Biochemist: The target is a peptidase S24-like protein from Paenibacillus, possibly a single domain of it: MGKFFYRVNDDGMSGDYIHDGDLVLISETQYVSPNEISAIASDLDISRILLRRVTTDGSVYILVPSNPEYELESREEILVVGKVIKKVI

The starting binder is a nanobody, numbered sequentially along its chain: QVQLQESGGGLVQPGGSLRLSCAASGTTVSSTSMGWYRQAPGKERELVASILVLGGEIYAESVEGRFTISRDNVKNTLYLQMNSLKPEDTAMYYCRDYGSKSWGQGTQVTVSS

Here is the predicted structure of the unmutated complex.
């Protein structure tokens, strides 16, 4: 299980004090836990990562930002690449 | 028009408990995703917990295992049960309705010895 640094590219997790441009440490995993911040790839190109909490609500995944100005999103499929374990800065 | 009114805040010693309430009107608490946020002076508003339409629950890591979000559909009220309170939980607590993007006016929680 690897770990990698990632430069955050939106403000969706500002309710966890994670802002656009921050550096976070991500632990690789394909699994989700609703209370952890998951790293979600948008497609096969894992260079486009979104940080959100993820849980199921019925038969779909719900991506939950902690920034109240961002919308909750539902998706039928997700590609999980990791989880945030530390904000470096 | 959605209106949310928080109550139940107060002064409590470390290790104590409080239950916050958010009475809703203009919406049904079971038909929308809702959450609790908090803001201490000089800090940004941070997520505490969310509850989704079908009952999924999200908690910030700092409160997981100590706080429980719930709702009462008969009273149309969202709750936050806060146990094992710590000084760092001191903040104004706000109710959020994600569907209407509405906020309550907040209720103060102060944890001090």
């Amino acid at each position: 299980m690897g770990k990698f640094f990632y430069r955050v590219n939106d403000d969706g997790m500002s309710g966890d004090y994670i802002h656009d441009g921050d550096l976070v440490l991500i632990s690789e995993t394909q699994y989700v836990s609703p209370n952890e911040i998951s790293a979600i790839a948008s497609d096969l190109d894992i260079s486009r990562i979104l940080l959100r909490r993820v849980t199921t609500d019925g038969s779909v995944y719900i991506l939950v930002p902690s920034n109240p100005e961002y919308e909750l999103e539902s998706r039928e499929e997700i590609l999980v690449v990791g989880k945030v374990i530390k904000k470096v800065i | 028009q959605v209106q949310l009114q928080e109550s139940g805040g107060g002064l409590v010693q470390p290790g104590g408990s409080l239950r916050l309430s958010c009475a809703a009107s203009g919406t049904t608490v079971s038909s929308t995703s809702m959450g609790w946020y908090r803001q201490a002076p000089g800090k940004e508003r941070e997520l505490v917990a969310s509850i989704l339409v079908l009952g999924g629950e999200i908690y910030a890591e700092s409160v997981e295992g100590r706080f429980t979000i719930s709702r009462d559909n008969v009273k149309n009220t969202l709750y936050l049960q806060m146990n094992s309170l710590k000084p760092e939980d001191t903040a104004m607590y706000y109710c959020r309705d994600y569907g209407s993007k509405s906020w309550g006016q907040g209720t103060q929680v102060t944890v001090s010895s």

Where does it sit?

Structural biologist: Across the target's strand residues R53, T55, I62 and V64 and nearby loops, including G15 to H19, N35, D57 and P65 to L72. CDR2 covers the strands, CDR3 lies near target P68, E71 and L72, and the framework reaches target G15, Y17, H19 and S66. All the structures and binding outcomes here come from computation, not measurement.

Biochemist: Take K101H, in CDR3. The lysine forms a salt bridge with target E71.

Structural biologist: Computed binding goes down, so the starting design remains the parent. Histidine still touches E71 and hydrogen-bonds to it, but the salt bridge is gone, as are framework hydrogen bonds to target S66 and Y17. A shorter, mostly neutral side chain is probably a poorer partner for glutamate.

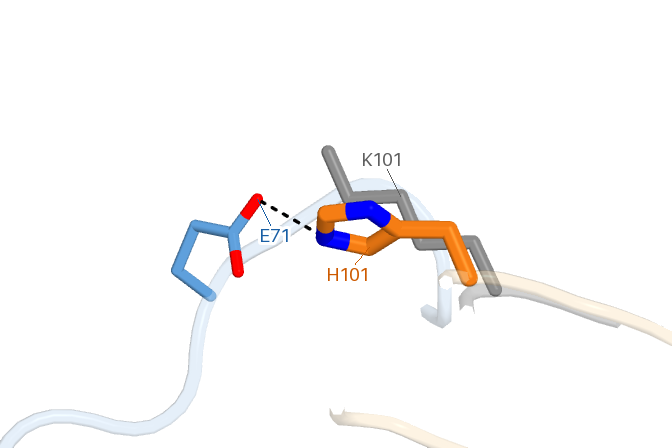
K101H beside target E71, with the old side chain gray, the new one orange and target residues blue. Dashes in these pictures mark polar contacts in a single prediction; some don't hold up in repeat predictions, and the text doesn't count them.

Biochemist: What about I58M? This CDR2 isoleucine rests against target P34, R53, T55 and V64.

Structural biologist: Computed binding drops sharply, and the mutant cannot be placed reliably on the target. That leaves no contacts to interpret, though a compact, branched side chain may fill this spot better than flexible methionine.

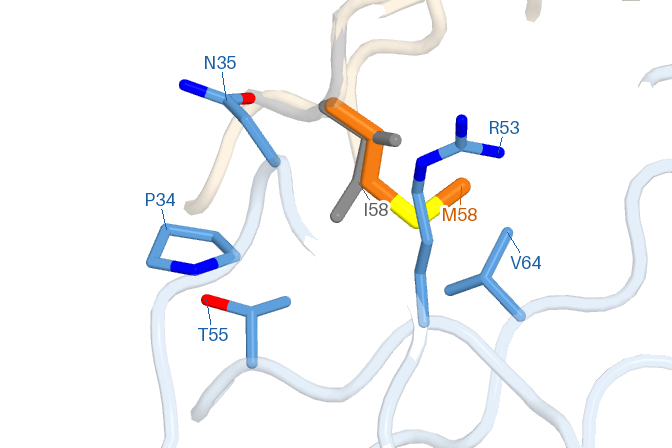
I58M laid onto the parent's pose, with target P34, N35, R53, T55 and V64.

Biochemist: Also in CDR2, L52 lies against target D57 and I62. What does L52V do?

Structural biologist: It sends computed binding up by a large margin, and this mutant becomes the parent. Valine keeps D57 and touches target T55 in place of I62. Its shorter hydrophobic side chain may let the loop settle more comfortably against the strands.

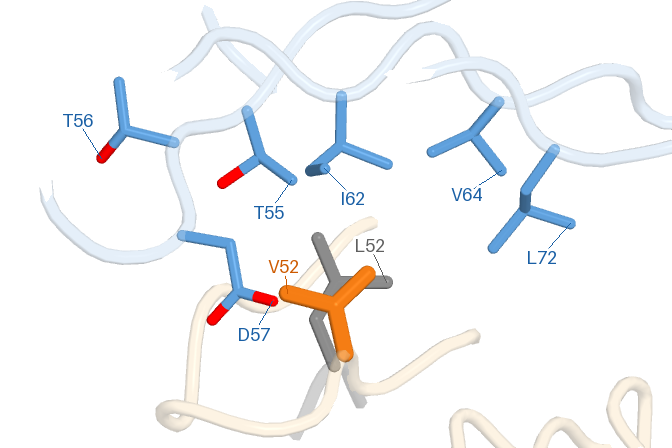
L52V with target T55, T56, D57, I62, V64 and L72.

Biochemist: Y98F removes the hydroxyl from a CDR3 tyrosine that leans on target L72.

Structural biologist: Computed binding goes down steeply. Phenylalanine still meets L72, while binder Y59 loses its packing against target N35. The hydroxyl has no evident partner on the target, so the contacts don't explain so large a drop.

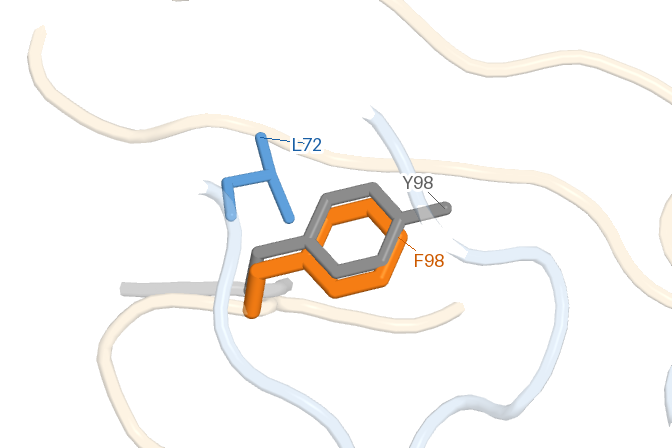
Y98F beside target L72.

Biochemist: Binder G55, in CDR2, has no consistent contact with the target. How does G55P fare?

Structural biologist: Computed binding is essentially unchanged, and the parent stays. Proline only grazes target T55 and T56, while binder V52, L54 and I58 each lose a contact. The loop seems to tolerate a rigid residue without profiting from it.

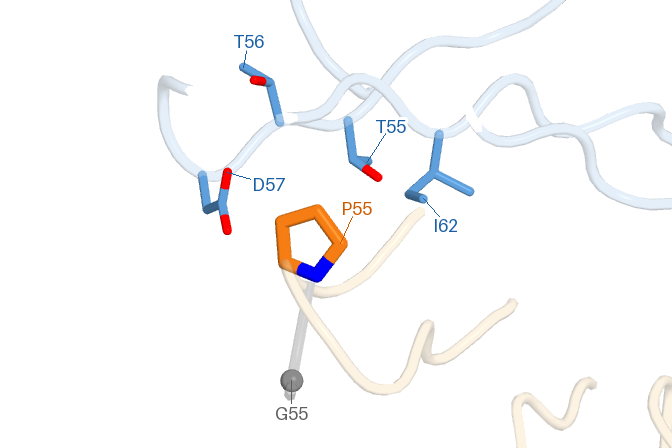
G55P, with the parent laid onto the new pose, near target T55, T56, D57 and I62.

Biochemist: And Y98S, replacing the tyrosine on target L72 with a small side chain?

Structural biologist: There is a large fall in computed binding, and no dependable pose emerges. Serine offers a hydroxyl but presumably lacks the reach to cover L72. Neither ring nor hydroxyl alone appears to replace tyrosine.

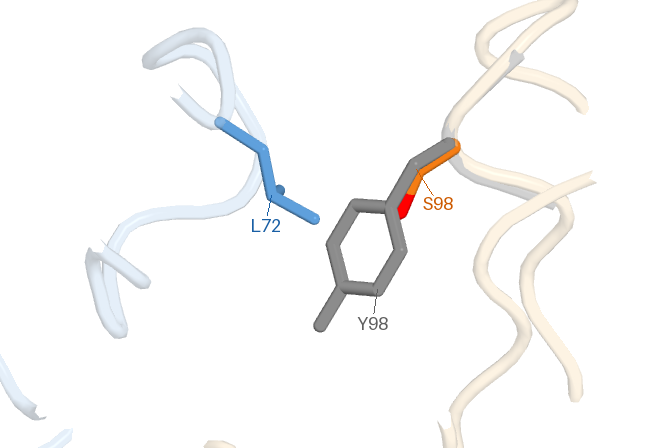
Y98S laid onto the parent's pose, beside target L72.

Biochemist: R96 in CDR3 contacts target P68 and hydrogen-bonds to its backbone. What happens with R96V?

Structural biologist: Computed binding goes up, and the change is carried forward with V52. Valine only brushes P68, but binder Y98 now reaches that proline, and binder Y37 and L47 add packing against target S66 and G15, respectively. Binder I58 and Y59 each give up a contact. Removing the bulky arginine may let its neighbors close in, outweighing the lost hydrogen bond.

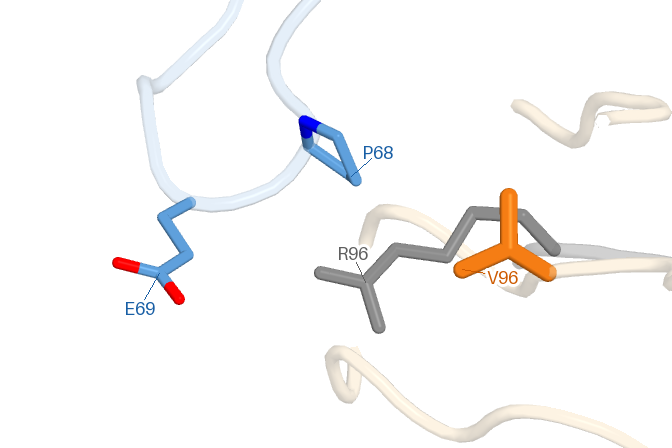
R96V with target P68 and E69.

Biochemist: G56S adds a side chain to a CDR2 glycine that just skims target T55.

Structural biologist: Computed binding holds about level, so the change isn't kept. Serine sits against target T55 and hydrogen-bonds to the backbone of target T56, while binder L47 loses its packing with target G15. The gains and losses may cancel.

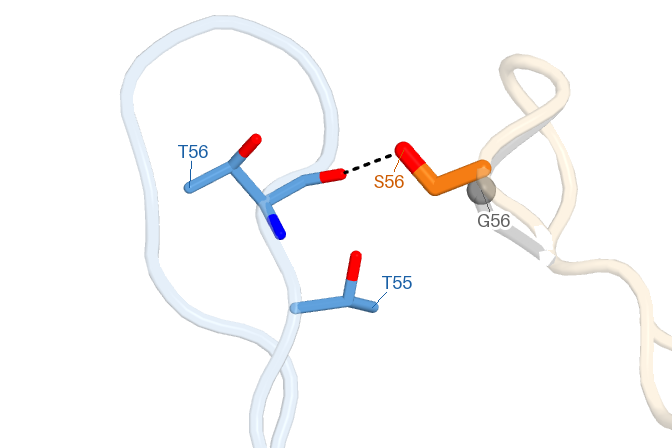
G56S beside target T55 and T56.

Biochemist: What of Y59N? The backbone of that CDR2 tyrosine hydrogen-bonds to target N35.

Structural biologist: It makes little difference to computed binding, and the parent stands. Asparagine preserves the same bond. Since the backbone supplies it, the aromatic ring probably contributes little here.

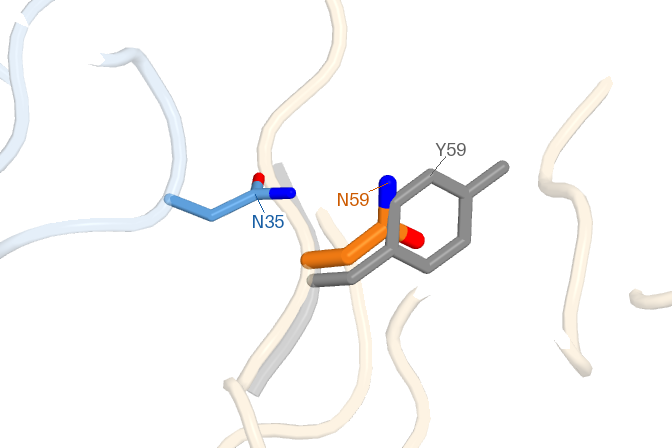
Y59N beside target N35.

Biochemist: In CDR1, S33 makes only glancing contact with target L72. How about S33Q?

Structural biologist: Down goes computed binding, and by a lot. Glutamine now lies against L72, but binder Y98 no longer does. The longer polar side chain seems to displace the tyrosine from a hydrophobic surface that suits the ring better.

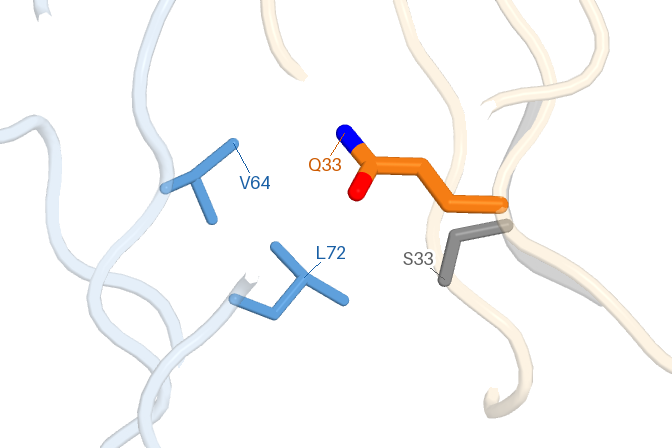
S33Q with target V64 and L72.

Biochemist: In the current parent, V52 touches target T55 and L72. What does V52M give?

Structural biologist: About the same computed binding, so valine stays. Methionine instead meets target D57, I62 and V64, and the backbones of binder residues 53 to 55 gain hydrogen bonds to D57. Binder L47 and K101 each lose some packing. A longer hydrophobic chain can evidently fit, perhaps because it is flexible, but brings no net benefit.

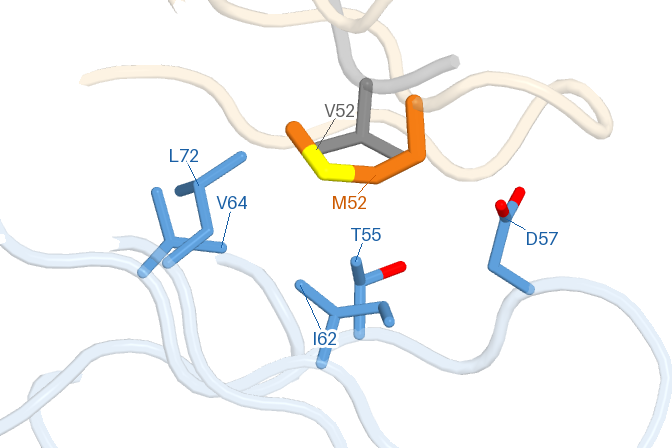
V52M with target T55, D57, I62, V64 and L72.

Biochemist: And V52N, putting an amide where valine meets target T55 and L72?

Structural biologist: Computed binding falls heavily, even though asparagine hydrogen-bonds to target T55 and touches I62, and several other binder residues gain contacts. The likely cost is burying a polar group among the target's I62, V64 and L72.

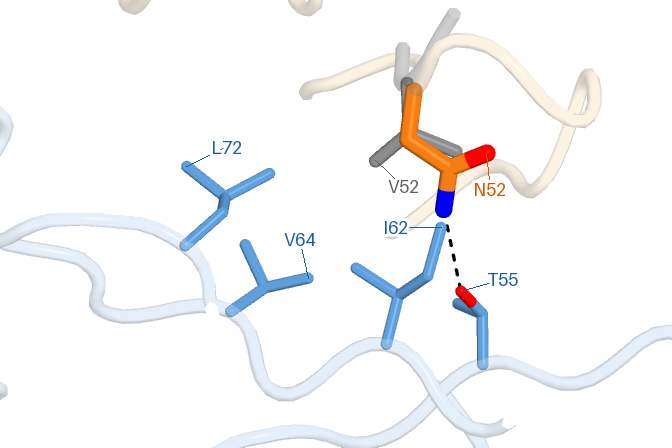
V52N with target T55, I62, V64 and L72.

Biochemist: Binder G55 still has no regular partner. What comes of G55T?

Structural biologist: Computed binding rises, making this the new parent, with V52 and V96 retained. The binder's new threonine hydrogen-bonds to the target's T55 and nestles against target T55, T56, D57 and I62. Binder I58 gains contact with target T55 as V52 loses it. Threonine offers both a hydroxyl and a methyl group, which plausibly suits this mixed surface in a way proline cannot.

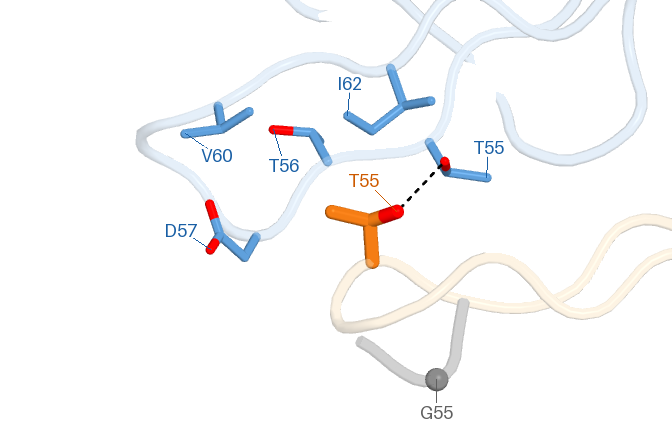
G55T, with the previous parent laid onto the new pose, near target T55, T56, D57, V60 and I62.

Biochemist: Binder Y98 now spans target P68 and L72. What about Y98R?

Structural biologist: That takes computed binding down. Arginine keeps both contacts and adds a hydrogen bond to the backbone of target P65, so the contacts alone don't account for the loss. Tyrosine's flat ring and polar tip may together fit better than any of these substitutes.

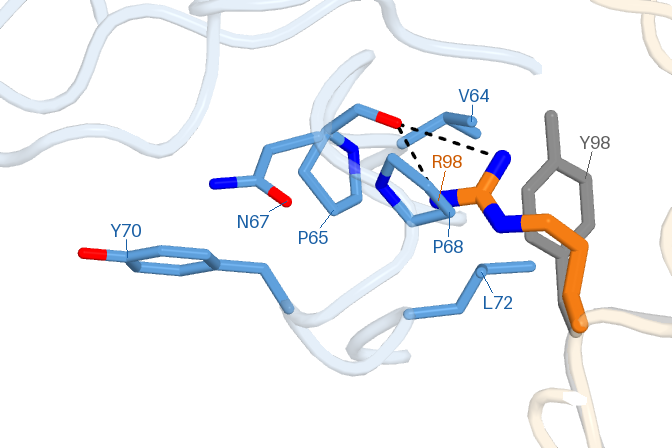
Y98R with target V64, P65, N67, P68, Y70 and L72.

Biochemist: V52L restores the original leucine, in a parent whose valine sits against target I62 and V64.

Structural biologist: Computed binding goes down. Leucine touches target T55 instead, and the binder's T55 loses its contact with target I62. Since methionine is tolerated in an earlier parent, leucine's branching is a likelier problem than size alone.

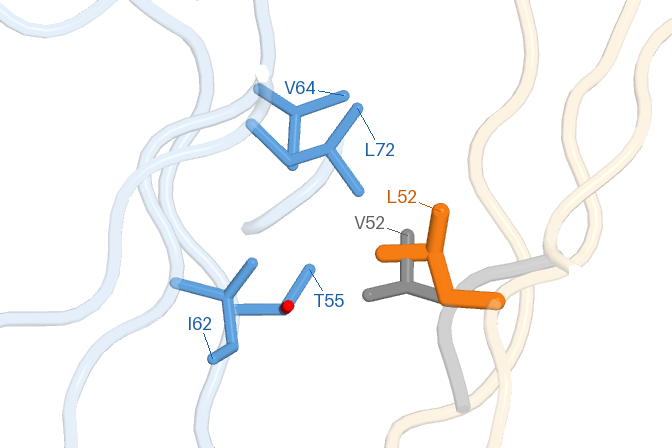
V52L with target T55, I62, V64 and L72.

Biochemist: K101 lies along target E69 and keeps its salt bridge to E71. How does K101N do?

Structural biologist: The result is lower computed binding. Asparagine loses both glutamates and only grazes target P68. As with histidine, the inference is that this acidic patch favors a long, positively charged side chain.

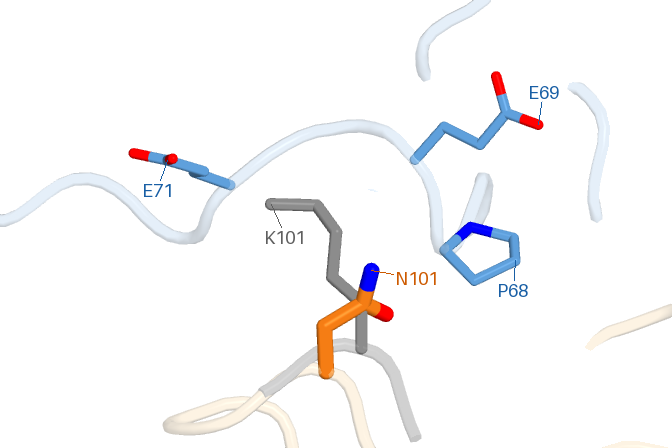
K101N with target P68, E69 and E71.

Biochemist: Which design comes out best overall?

Structural biologist: The one carrying L52V, G55T and R96V. Its computed binding is far above the starting design's, and its interface is predicted with confidence. Its sequence is: QVQLQESGGGLVQPGGSLRLSCAASGTTVSSTSMGWYRQAPGKERELVASIVVLTGEIYAESVEGRFTISRDNVKNTLYLQMNSLKPEDTAMYYCVDYGSKSWGQGTQVTVSS

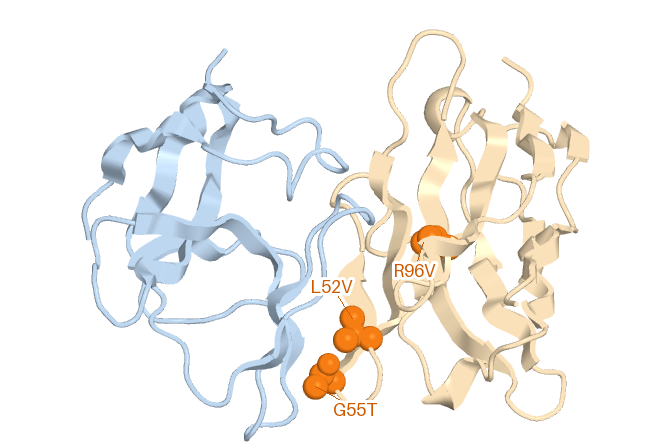
The whole final complex, with the target pale blue, the binder pale orange and side chains that differ from the start as orange spheres.

Biochemist: So what does this target want from a binder?

Structural biologist: Over the target's strands, the predictions favor compact, branched side chains in CDR2: valine at 52 against target I62 and V64, threonine at 55 bonding to the target's T55, and isoleucine at 58 against target R53, T55 and V64. In CDR3 they favor tyrosine at 98 across target P68 and L72, lysine at 101 for target E69 and E71, and valine over arginine at 96.

The framework also carries contacts, though these are untested by mutation: binder Y37 and W103 at target P68, E44 and E46 at target Y17, L47 at target G15 and S66, and E64 at target N35. Binder positions 56 and 59 tolerate the small polar residues tried.

The predictions argue against asparagine or leucine at 52, methionine at 58, glutamine crowding in at 33, replacing Y98, and giving up the charge at 101. On this surface, an extra hydrogen bond does not by itself raise computed binding, and the fit of a side chain among its neighbors appears to matter more.